# An antibody Fv against a Post-SET domain-containing protein

The target was a Post-SET domain-containing protein from Solirubrobacterales, possibly a single domain of it. All structures and binding effects here were computed, and only experiments could confirm them.

Target sequence: MDDERAARIALNESRFRQINDKLREDLAKLPSEPEVVRFVCECGSNSCEGVIEVTLAEYEATRANSRRFLVLPRHDIAGVERIVASSPRYMVIEKRPDLGPLVDATDPRRHQH

Starting Fv: VH: QVQLVQSGAEVKKPGSSVKVSCRASGGSINNQAISWVRQAPGQGLEWMGGINPLLGSTHYAQKFQGRVTITADASTSTAYMELSSLRSEDTAVYYCARLLVTAATRRGFSTIGLDYWGQGTLVTVSS VL: AIRMTQSPSSVSASVGDRVTITCRASQSIGKYFAWYQQKPGKAPKLLIYSASSLYSGVPSRFSGSGSGTDFTLTISSLQPEDFATYYCQQSYTGELTFGPGTKVDIK

Computed backbone of the complex, before any changes:
Amino acid sequence: MDDERAARIALNESRFRQINDKLREDLAKLPSEPEVVRFVCECGSNSCEGVIEVTLAEYEATRANSRRFLVLPRHDIAGVERIVASSPRYMVIEKRPDLGPLVDATDPRRHQH
Amino acid sequence: QVQLVQSGAEVKKPGSSVKVSCRASGGSINNQAISWVRQAPGQGLEWMGGINPLLGSTHYAQKFQGRVTITADASTSTAYMELSSLRSEDTAVYYCARLLVTAATRRGFSTIGLDYWGQGTLVTVSS
Amino acid sequence: AIRMTQSPSSVSASVGDRVTITCRASQSIGKYFAWYQQKPGKAPKLLIYSASSLYSGVPSRFSGSGSGTDFTLTISSLQPEDFATYYCQQSYTGELTFGPGTKVDIK
């Protein structure tokens, strides 16, 4: 896979991460947060319309690493990412290290140390 | 604090169109999923559709498909609802309301609820 | 589209009464469900989200329960300011739908 395609995939994933993190921000303003929340699938596919129901703790664990994204089962892309957690309803994927600067730069939480 | 301020009341003739505006304050419209709900005199609430500019998605209730257009303008923090081919049955108060979006799909919005509402715009269709 | 029904269509009750309103969805919707209050001449207000969670500023005399197809709003001790119409709403699908409303009149 060439570097240009790998970068486009990572930018798509980062766009969906931004969408989910805005949703997470809005949920934090509620008097009581729902136990489980439907987030959009953060895979790199332009045609994906999937949603993933996870706990807020599961979502936050994924956000702790800027190279990690929340996707539906089988929505990982070989050659650019690896599976680091899996369940029947979702996976956590991790981008290969050379894509780190790109996904760090687009991470809405990169200033949270 | 998000506030939604709508345009004023309108009187329209059958067959014409109406465009109601909804300006968001306390944030950019690009960060607000906005929907439109109408209520005819003495009747219940009827969801018409919505827009989420962040997801790039717009969805309409089947009843209004083909007659309603919902748009947003980031430069003015304003959402719009345009309803065409007006009939007397379209006489109603039209509300904009913020969606707390939990997800959006190509088939519409999955939301917690409509937490902030505009004041409503009376549209009267009469000859 | 998911149809929502409400019962009763109206109720007359006295201050201090316990009022129960029910809503049924035409298919299972989990807890993707909300209750709204609307007073005459005013926009609706969100009361309860996720079937049972009270929204900000909503008095504790309001409570919601249910999951799946059957949902209940309870006002434990009716107050004069609770005279209003109450609407349920599903948010499970992308085409949001409201119930027909229940009018609560103070007798």
């Amino acid at each position: 896979m060439d570097d240009e395609r790998a970068a486009r995939i990572a930018l798509n994933e980062s766009r969906f991460r931004q969408i989910n993190d805005k949703l997470r921000e809005d949920l934090a303003k509620l008097p009581s947060e729902p136990e489980v929340v439907r987030f959009v699938c953060e895979c790199g596919s332009n045609s994906c319309e999937g949603v993933i129901e996870v706990t807020l703790a599961e979502y936050e664990a994924t956000r702790a690493n800027s190279r990690r994204f929340l996707v539906l089962p089988r929505h990982d892309i070989a050659g650019v990412e690896r599976i680091v957690a899996s369940s029947p309803r979702y996976m956590v994927i991790e981008k290969r290290p050379d894509l780190g600067p790109l996904v760090d730069a687009t991470d809405p939480r990169r200033h949270q140390h | 604090q998000v506030q939604l301020v709508q345009s004023g009341a309108e009187v329209k003739k059958p067959g014409s169109s109406v465009k109601v505006s909804c300006r968001a304050s306390g944030g950019s419209i690009n960060n607000q999923a906005i929907s439109w709900v109408r209520q005819a005199p003495g009747q219940g609430l009827e969801w018409m559709g919505g827009i989420n500019p962040l997801l790039g998605s717009t969805h309409y209730a089947q009843k209004f498909q083909g007659r309603v257009t919902i748009t947003a303008d980031a430069s003015t923090s304003t959402a719009y609802m345009e309803l065409s081919s007006l009939r007397s049955e379209d006489t109603a108060v039209y509300y904009c309301a913020r969606l707390l979006v939990t997800a959006a799909t190509r088939r519409g919005f999955s939301t917690i609820g409509l937490d902030y509402w505009g004041q409503g715009t009376l549209v009267t269709v009469s000859s | 589209a998911i149809r929502m029904t409400q019962s009763p269509s109206s109720v007359s009750a006295s201050v201090g009464d316990r009022v129960t309103i029910t809503c049924r969805a035409s298919q299972s919707i989990g807890k993707y469900f909300a209750w709204y209050q609307q007073k005459p001449g005013k926009a609706p207000k969100l009361l309860i989200y996720s079937a049972s969670s009270l929204y900000s500023g909503v008095p504790s005399r309001f409570s919601g329960s249910g999951s799946g197809t059957d949902f209940t709003l309870t006002i434990s001790s009716l107050q004069p300011e609770d005279f209003a119409t109450y609407y349920c709403q599903q948010s499970y699908t992308g085409e949001l739908t409201f119930g027909p409303g229940t009018k609560v009149d103070i007798k």

Residues are numbered sequentially along each chain, not by an antibody scheme.

In the starting design, heavy-chain L54 and L55 of CDR-H2 lay on the target helix carrying I19 and K22. CDR-H3 reached from target L27, L30 and P34 to R38 and E49. Light-chain tyrosines met the target's L30–S32 loop and its strand residues R38 and E53. Each mutant was compared with the parent sequence, the best design up to that point.

## Mutant 1

Heavy-chain L55F/R106H and light-chain Y32F/S91T altered residues touching target I19, E49, R38 and E53, and (faintly) R38, respectively. The combination was predicted to be damaging. Heavy-chain F55 moved to target V40, while light-chain F32, lacking the hydroxyl, lost the hydrogen bonds to target R38 and E53, a plausible cost.

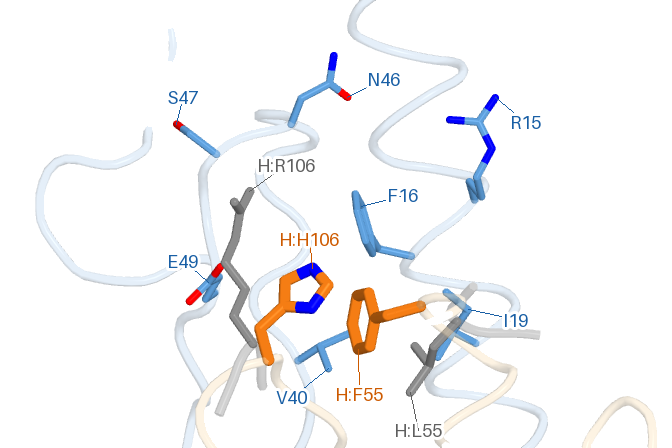
Heavy-chain R106H/L55F near target I19, V40 and E49, with old side chains gray, new ones orange and target residues blue. Only one of the repeated predictions is pictured each time, with dashes for its possible hydrogen bonds; some don't hold up in repeat predictions, and the text doesn't count them.

## Mutant 2

Heavy-chain L55M/L100G/T102S changed the contact with target I19 and residues grazing target L30, L23 and R38. Severe damage was predicted. No reliable pose emerged, though glycine may have loosened CDR-H3.

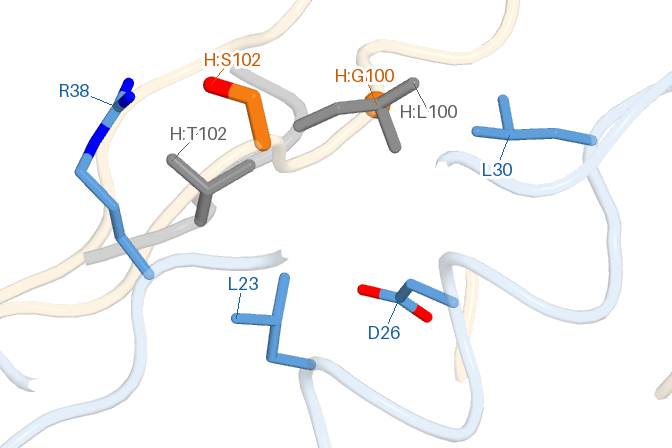
Heavy-chain T102S/L100G beside target L23, L30 and R38.

## Mutant 3

Heavy-chain L54G removed a side chain resting on target I19 and K22. Light-chain Y32F/L54I changed the hydrogen-bonding tyrosine and a leucine skimming target P31. These mutations were predicted to be damaging. The glycine lost contact and the phenylalanine packed without hydrogen bonds; either could have contributed.

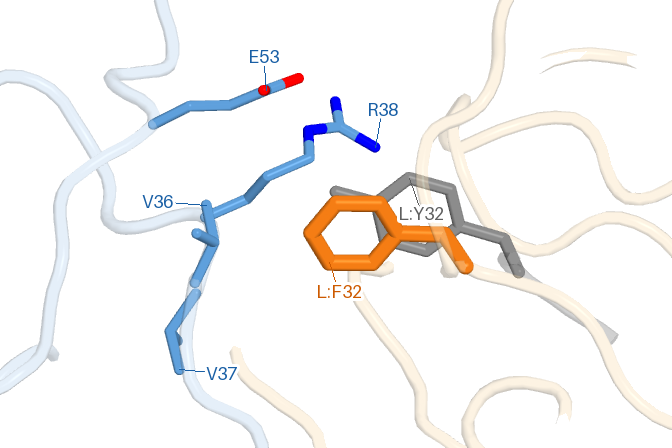
Light-chain Y32F beside target R38 and E53.

## Mutant 4

Heavy-chain L100V accompanied light-chain Y55H/S91R/Y92L. The first two positions touched target L30, and the others met target R38, lightly or through a backbone hydrogen bond. The prediction was for severe damage. Without a dependable pose, repulsion between the new arginine and target R38 remained conjecture.

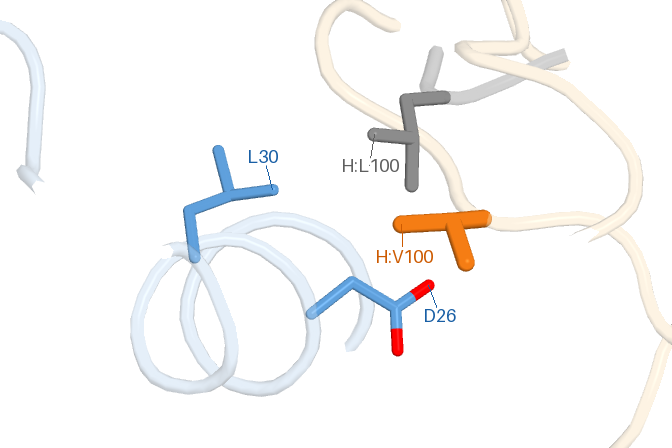
Heavy-chain L100V beside target D26 and L30.

## Mutant 5

Heavy-chain L55F/T102V/T105G and light-chain S53T altered the contact with target I19 and glancing ones with target L23, R38, E49, V51 and S32. This set was predicted to be highly damaging. The complex could not be modelled confidently, leaving the cause unresolved.

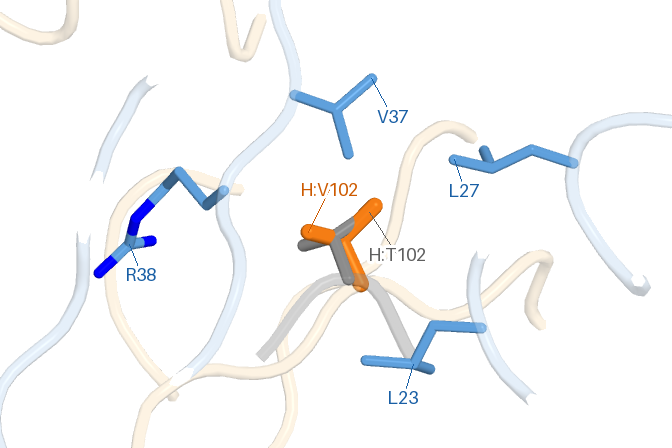
Heavy-chain T102V near target L23 and R38.

## Mutant 6

Heavy-chain L100F/A103D/T105S/R106T rewrote CDR-H3 where it faced target L30, R38, V51 and E49. The predicted effect was severely damaging, with no trustworthy pose. Losing a positive charge and adding a negative one may have suited the region around target E49 poorly.

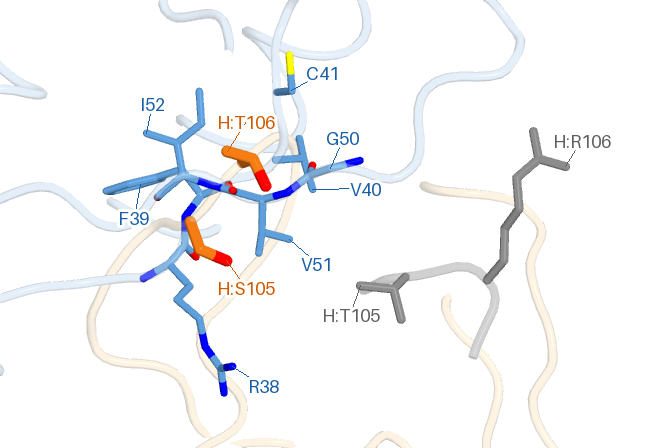
Heavy-chain R106T/T105S, laid onto the parent's pose, near target V40, C41 and V51.

## Mutant 7

Heavy-chain L55F/T102S and light-chain S56M/Y92F changed residues contacting target I19, brushing L23, R38 and P31, and hydrogen-bonding to R38. They were predicted to be tolerated, and the parent sequence stayed. Heavy-chain F55 still lay on target I19, and light-chain M56 packed against target P31. Light-chain F92 kept its bond, which came from the backbone and needed no hydroxyl.

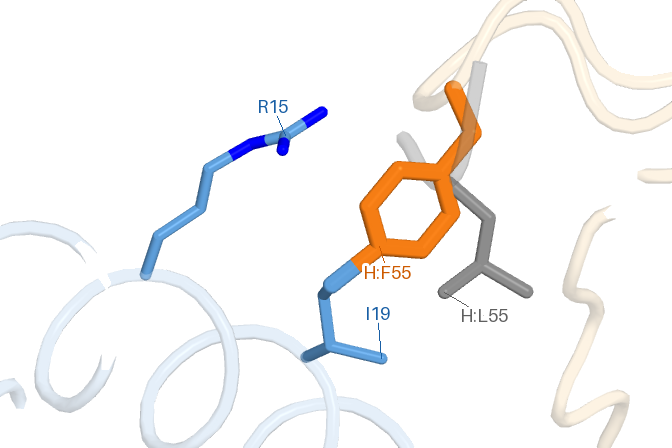
Heavy-chain L55F beside target R15 and I19.

## Mutant 8

In heavy-chain N31D/Q32E/T105S, the asparagine had grazed target K22, the glutamine had no steady partner, and the threonine had skimmed target E49 and V51. The mutant was predicted to be advantageous and became the parent sequence. Heavy-chain E32 formed a salt bridge with target K29. That pairing was the likeliest benefit, although it was not tested alone and heavy-chain R98 now lay near the same lysine.

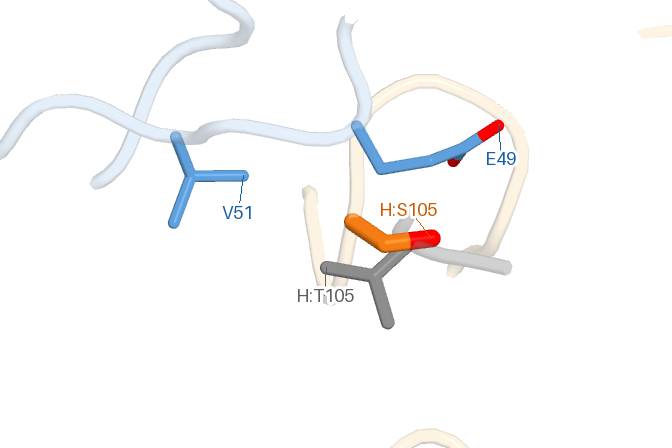
Heavy-chain T105S beside target E49 and V51.

## Mutant 9

Heavy-chain L100Q replaced a leucine that now packed against target L30. This single mutation was predicted to be severely damaging. No credible pose remained, suggesting that a polar amide could not substitute in this hydrophobic contact.

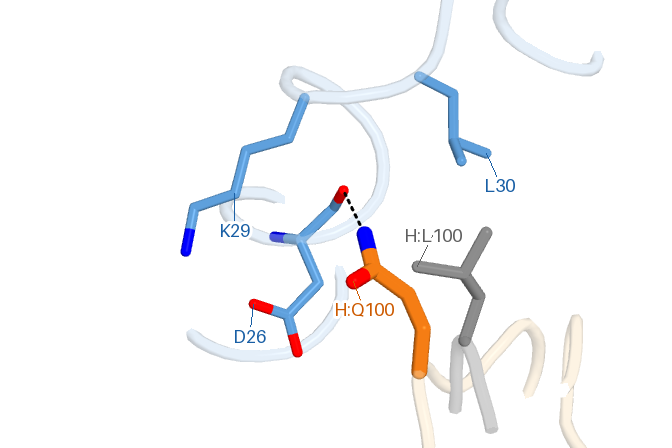
Heavy-chain L100Q near target D26, K29 and L30.

## Mutant 10

Heavy-chain D31E/A103W/R106Q came with light-chain Y32Q. In this parent, the aspartate grazed target K22, the alanine met target R38 and F39, and the tyrosine met target R38 and E53. The arginine hydrogen-bonded to the backbone of target C41, C43, S45, C48 and E49.

Severe damage was predicted. The pose shifted, the tryptophan found no steady contact, and heavy-chain Q106 only brushed target C48 and E49. Glutamine probably lacked the reach and charge for this loop, though the other mutations also cost contacts.

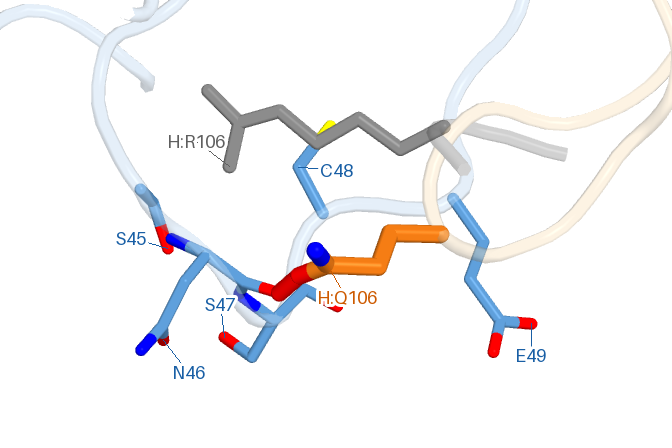
Heavy-chain R106Q near target S45, C48 and E49, with the parent laid onto the new pose.

## Mutant 11

Heavy-chain D31E and light-chain Y49F/S53E/S91R changed a tyrosine that packed on target L30 and P31 and hydrogen-bonded to S32, plus marginal contacts with target K22, S32 and R38. The outcome was predicted to be damaging. In a shifted pose, light-chain F49 kept only target L30, and heavy-chain E31 and E32 approached target E25. Lost hydrogen bonds and charge repulsion were both plausible causes.

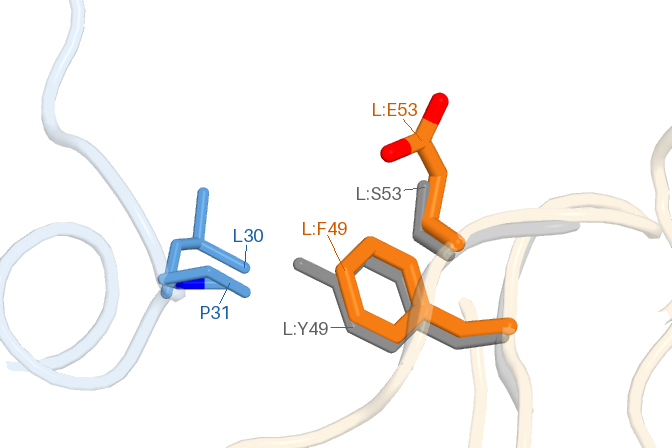
Light-chain Y49F/S53E near target L30 and P31, with the parent laid onto the new pose.

## Mutant 12

Light-chain Y32D exchanged the ring lying on target R38 and hydrogen-bonding to E53 for a carboxylate. Alone, it was predicted to be highly damaging. The aspartate made no steady contact, and heavy-chain I112 lost target L27 and L30. A short acid apparently could not replace the ring's packing, and target E53 may have repelled it.

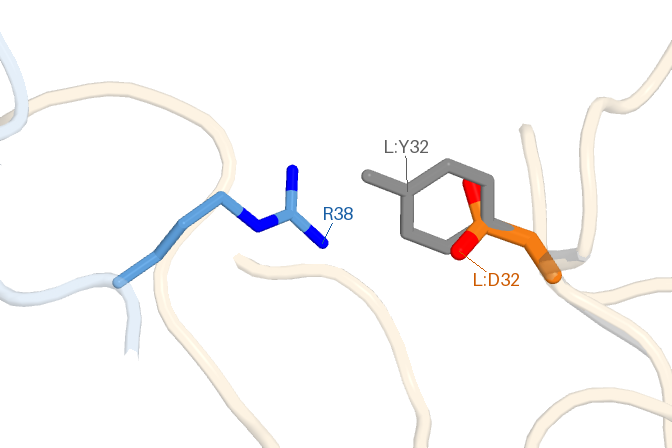
Light-chain Y32D near target R38, with the parent laid onto the new pose.

## Mutant 13

Heavy-chain L100V shortened the side chain resting on target L30. It was predicted to be advantageous and was carried forward. Valine packed on both target K29 and L30, while heavy-chain R98 and V101 gained packing on target K29 and D26, respectively. A compact hydrophobe probably seated the loop better, so the damage in mutant 4 likely involved its light-chain mutations.

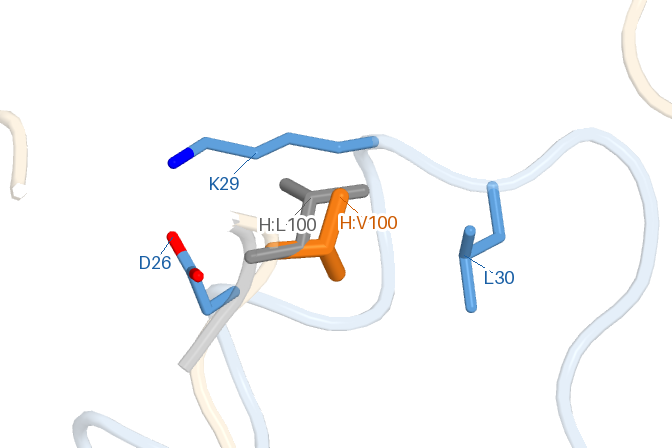
Heavy-chain L100V beside target D26, K29 and L30.

## Mutant 14

Among heavy-chain D31N/S57A/L99E and light-chain G94V, only the leucine had a steady contact, a backbone hydrogen bond to target K29. Predicted to be advantageous, this mutant became the parent sequence. That bond persisted, and heavy-chain F109 gained packing on target I19 and L23. The mutated residues added no contacts, so the benefit may have been indirect.

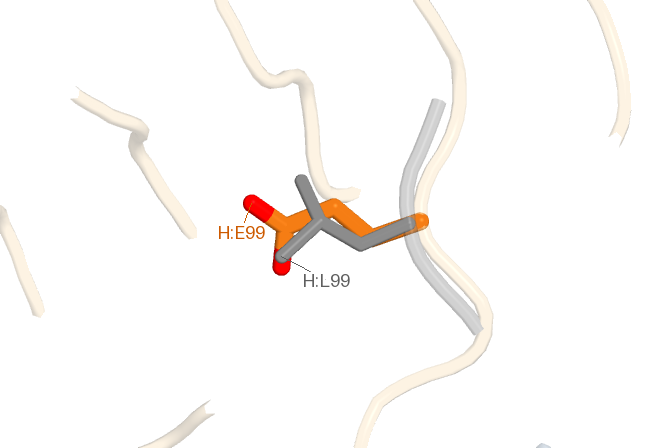
Heavy-chain L99E, with no target residue close enough to draw.

## Mutant 15

Heavy-chain E32Q/N52F/F109Y and light-chain Y55Q altered the salt bridge to target K29, a residue without steady contact, and rings packing on target I19, L23 and P31. The prediction was severely damaging. The pose moved: heavy-chain Q32 bonded to target K22 and F52 reached target I19, but heavy-chain Y109 and light-chain Q55 disengaged. The gains apparently could not offset the lost hold around target K29 and L30.

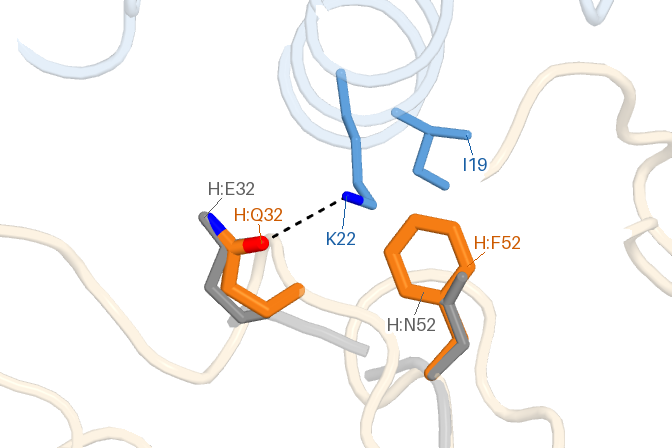
Heavy-chain E32Q/N52F near target I19 and K22, with the parent laid onto the new pose.

## Mutant 16

Heavy-chain V101I/S105T/R106K and light-chain S53T changed the valine against target L23 and D26, the arginine in the target's cysteine-rich loop, and serines grazing target V51 and S32. These were predicted to be tolerated, leaving the parent sequence in place. Isoleucine preserved the valine's contacts. Lysine kept backbone bonds to target C41, C43 and E49, though not S45 or C48, suggesting that a long, positive side chain sufficed.

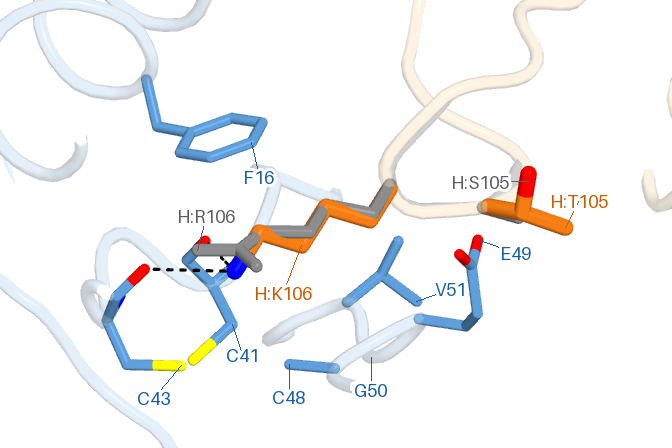
Heavy-chain R106K/S105T near target F16, C41, C43 and E49.

## Mutant 17

Heavy-chain I112G/D115G and light-chain Y55L changed residues that packed on target L30, grazed K29 and packed on P31, respectively. Together they were predicted to be severely damaging. No convincing pose was found; the glycines may have both removed packing and slackened CDR-H3.

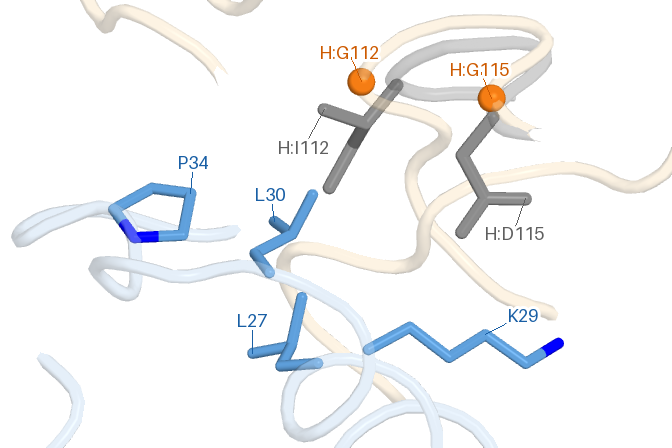
Heavy-chain I112G/D115G, laid onto the parent's pose, near target K29 and L30.

## What the target wants from a binder

The best design was mutant 14, carrying heavy-chain Q32E/S57A/L99E/L100V/T105S and light-chain G94V. It had a confidently modelled interface and was predicted to bind far better than the start.

Final Fv: VH: QVQLVQSGAEVKKPGSSVKVSCRASGGSINNEAISWVRQAPGQGLEWMGGINPLLGATHYAQKFQGRVTITADASTSTAYMELSSLRSEDTAVYYCAREVVTAASRRGFSTIGLDYWGQGTLVTVSS VL: AIRMTQSPSSVSASVGDRVTITCRASQSIGKYFAWYQQKPGKAPKLLIYSASSLYSGVPSRFSGSGSGTDFTLTISSLQPEDFATYYCQQSYTVELTFGPGTKVDIK

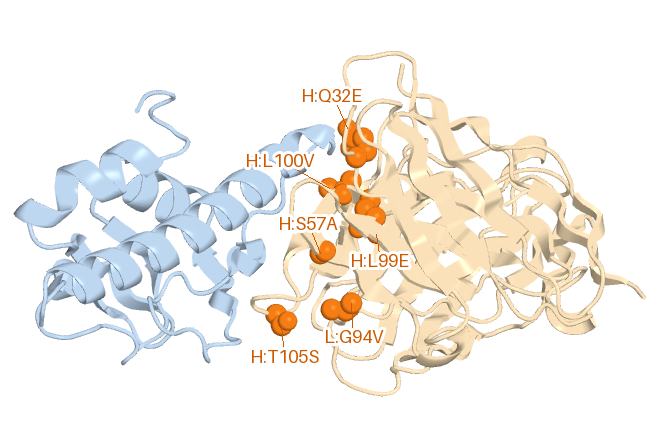
The final complex, with the target pale blue, the binder pale orange and side chains differing from the start as orange spheres.

Along the target's I19–L30 face, the predictions favored hydrophobic heavy-chain residues: leucine or phenylalanine at 55, valine at 100, valine or isoleucine at 101, and the retained F109 and I112. An acid at heavy-chain 32 complemented target K29. The target's C41–E49 loop suited arginine or lysine at heavy-chain 106, with heavy-chain R107 pairing with target E49.

On the light chain, the predictions favored tyrosine at 32 against target R38 and E53, and keeping Y49 and Y55 against the target's L30–S32 loop. They argued most directly against glutamine at heavy-chain 100 and aspartate at light-chain 32. Glycines in CDR-H3, bulk at heavy-chain 103 and arginine at light-chain 91 also looked unfavorable, but were tested only alongside other mutations.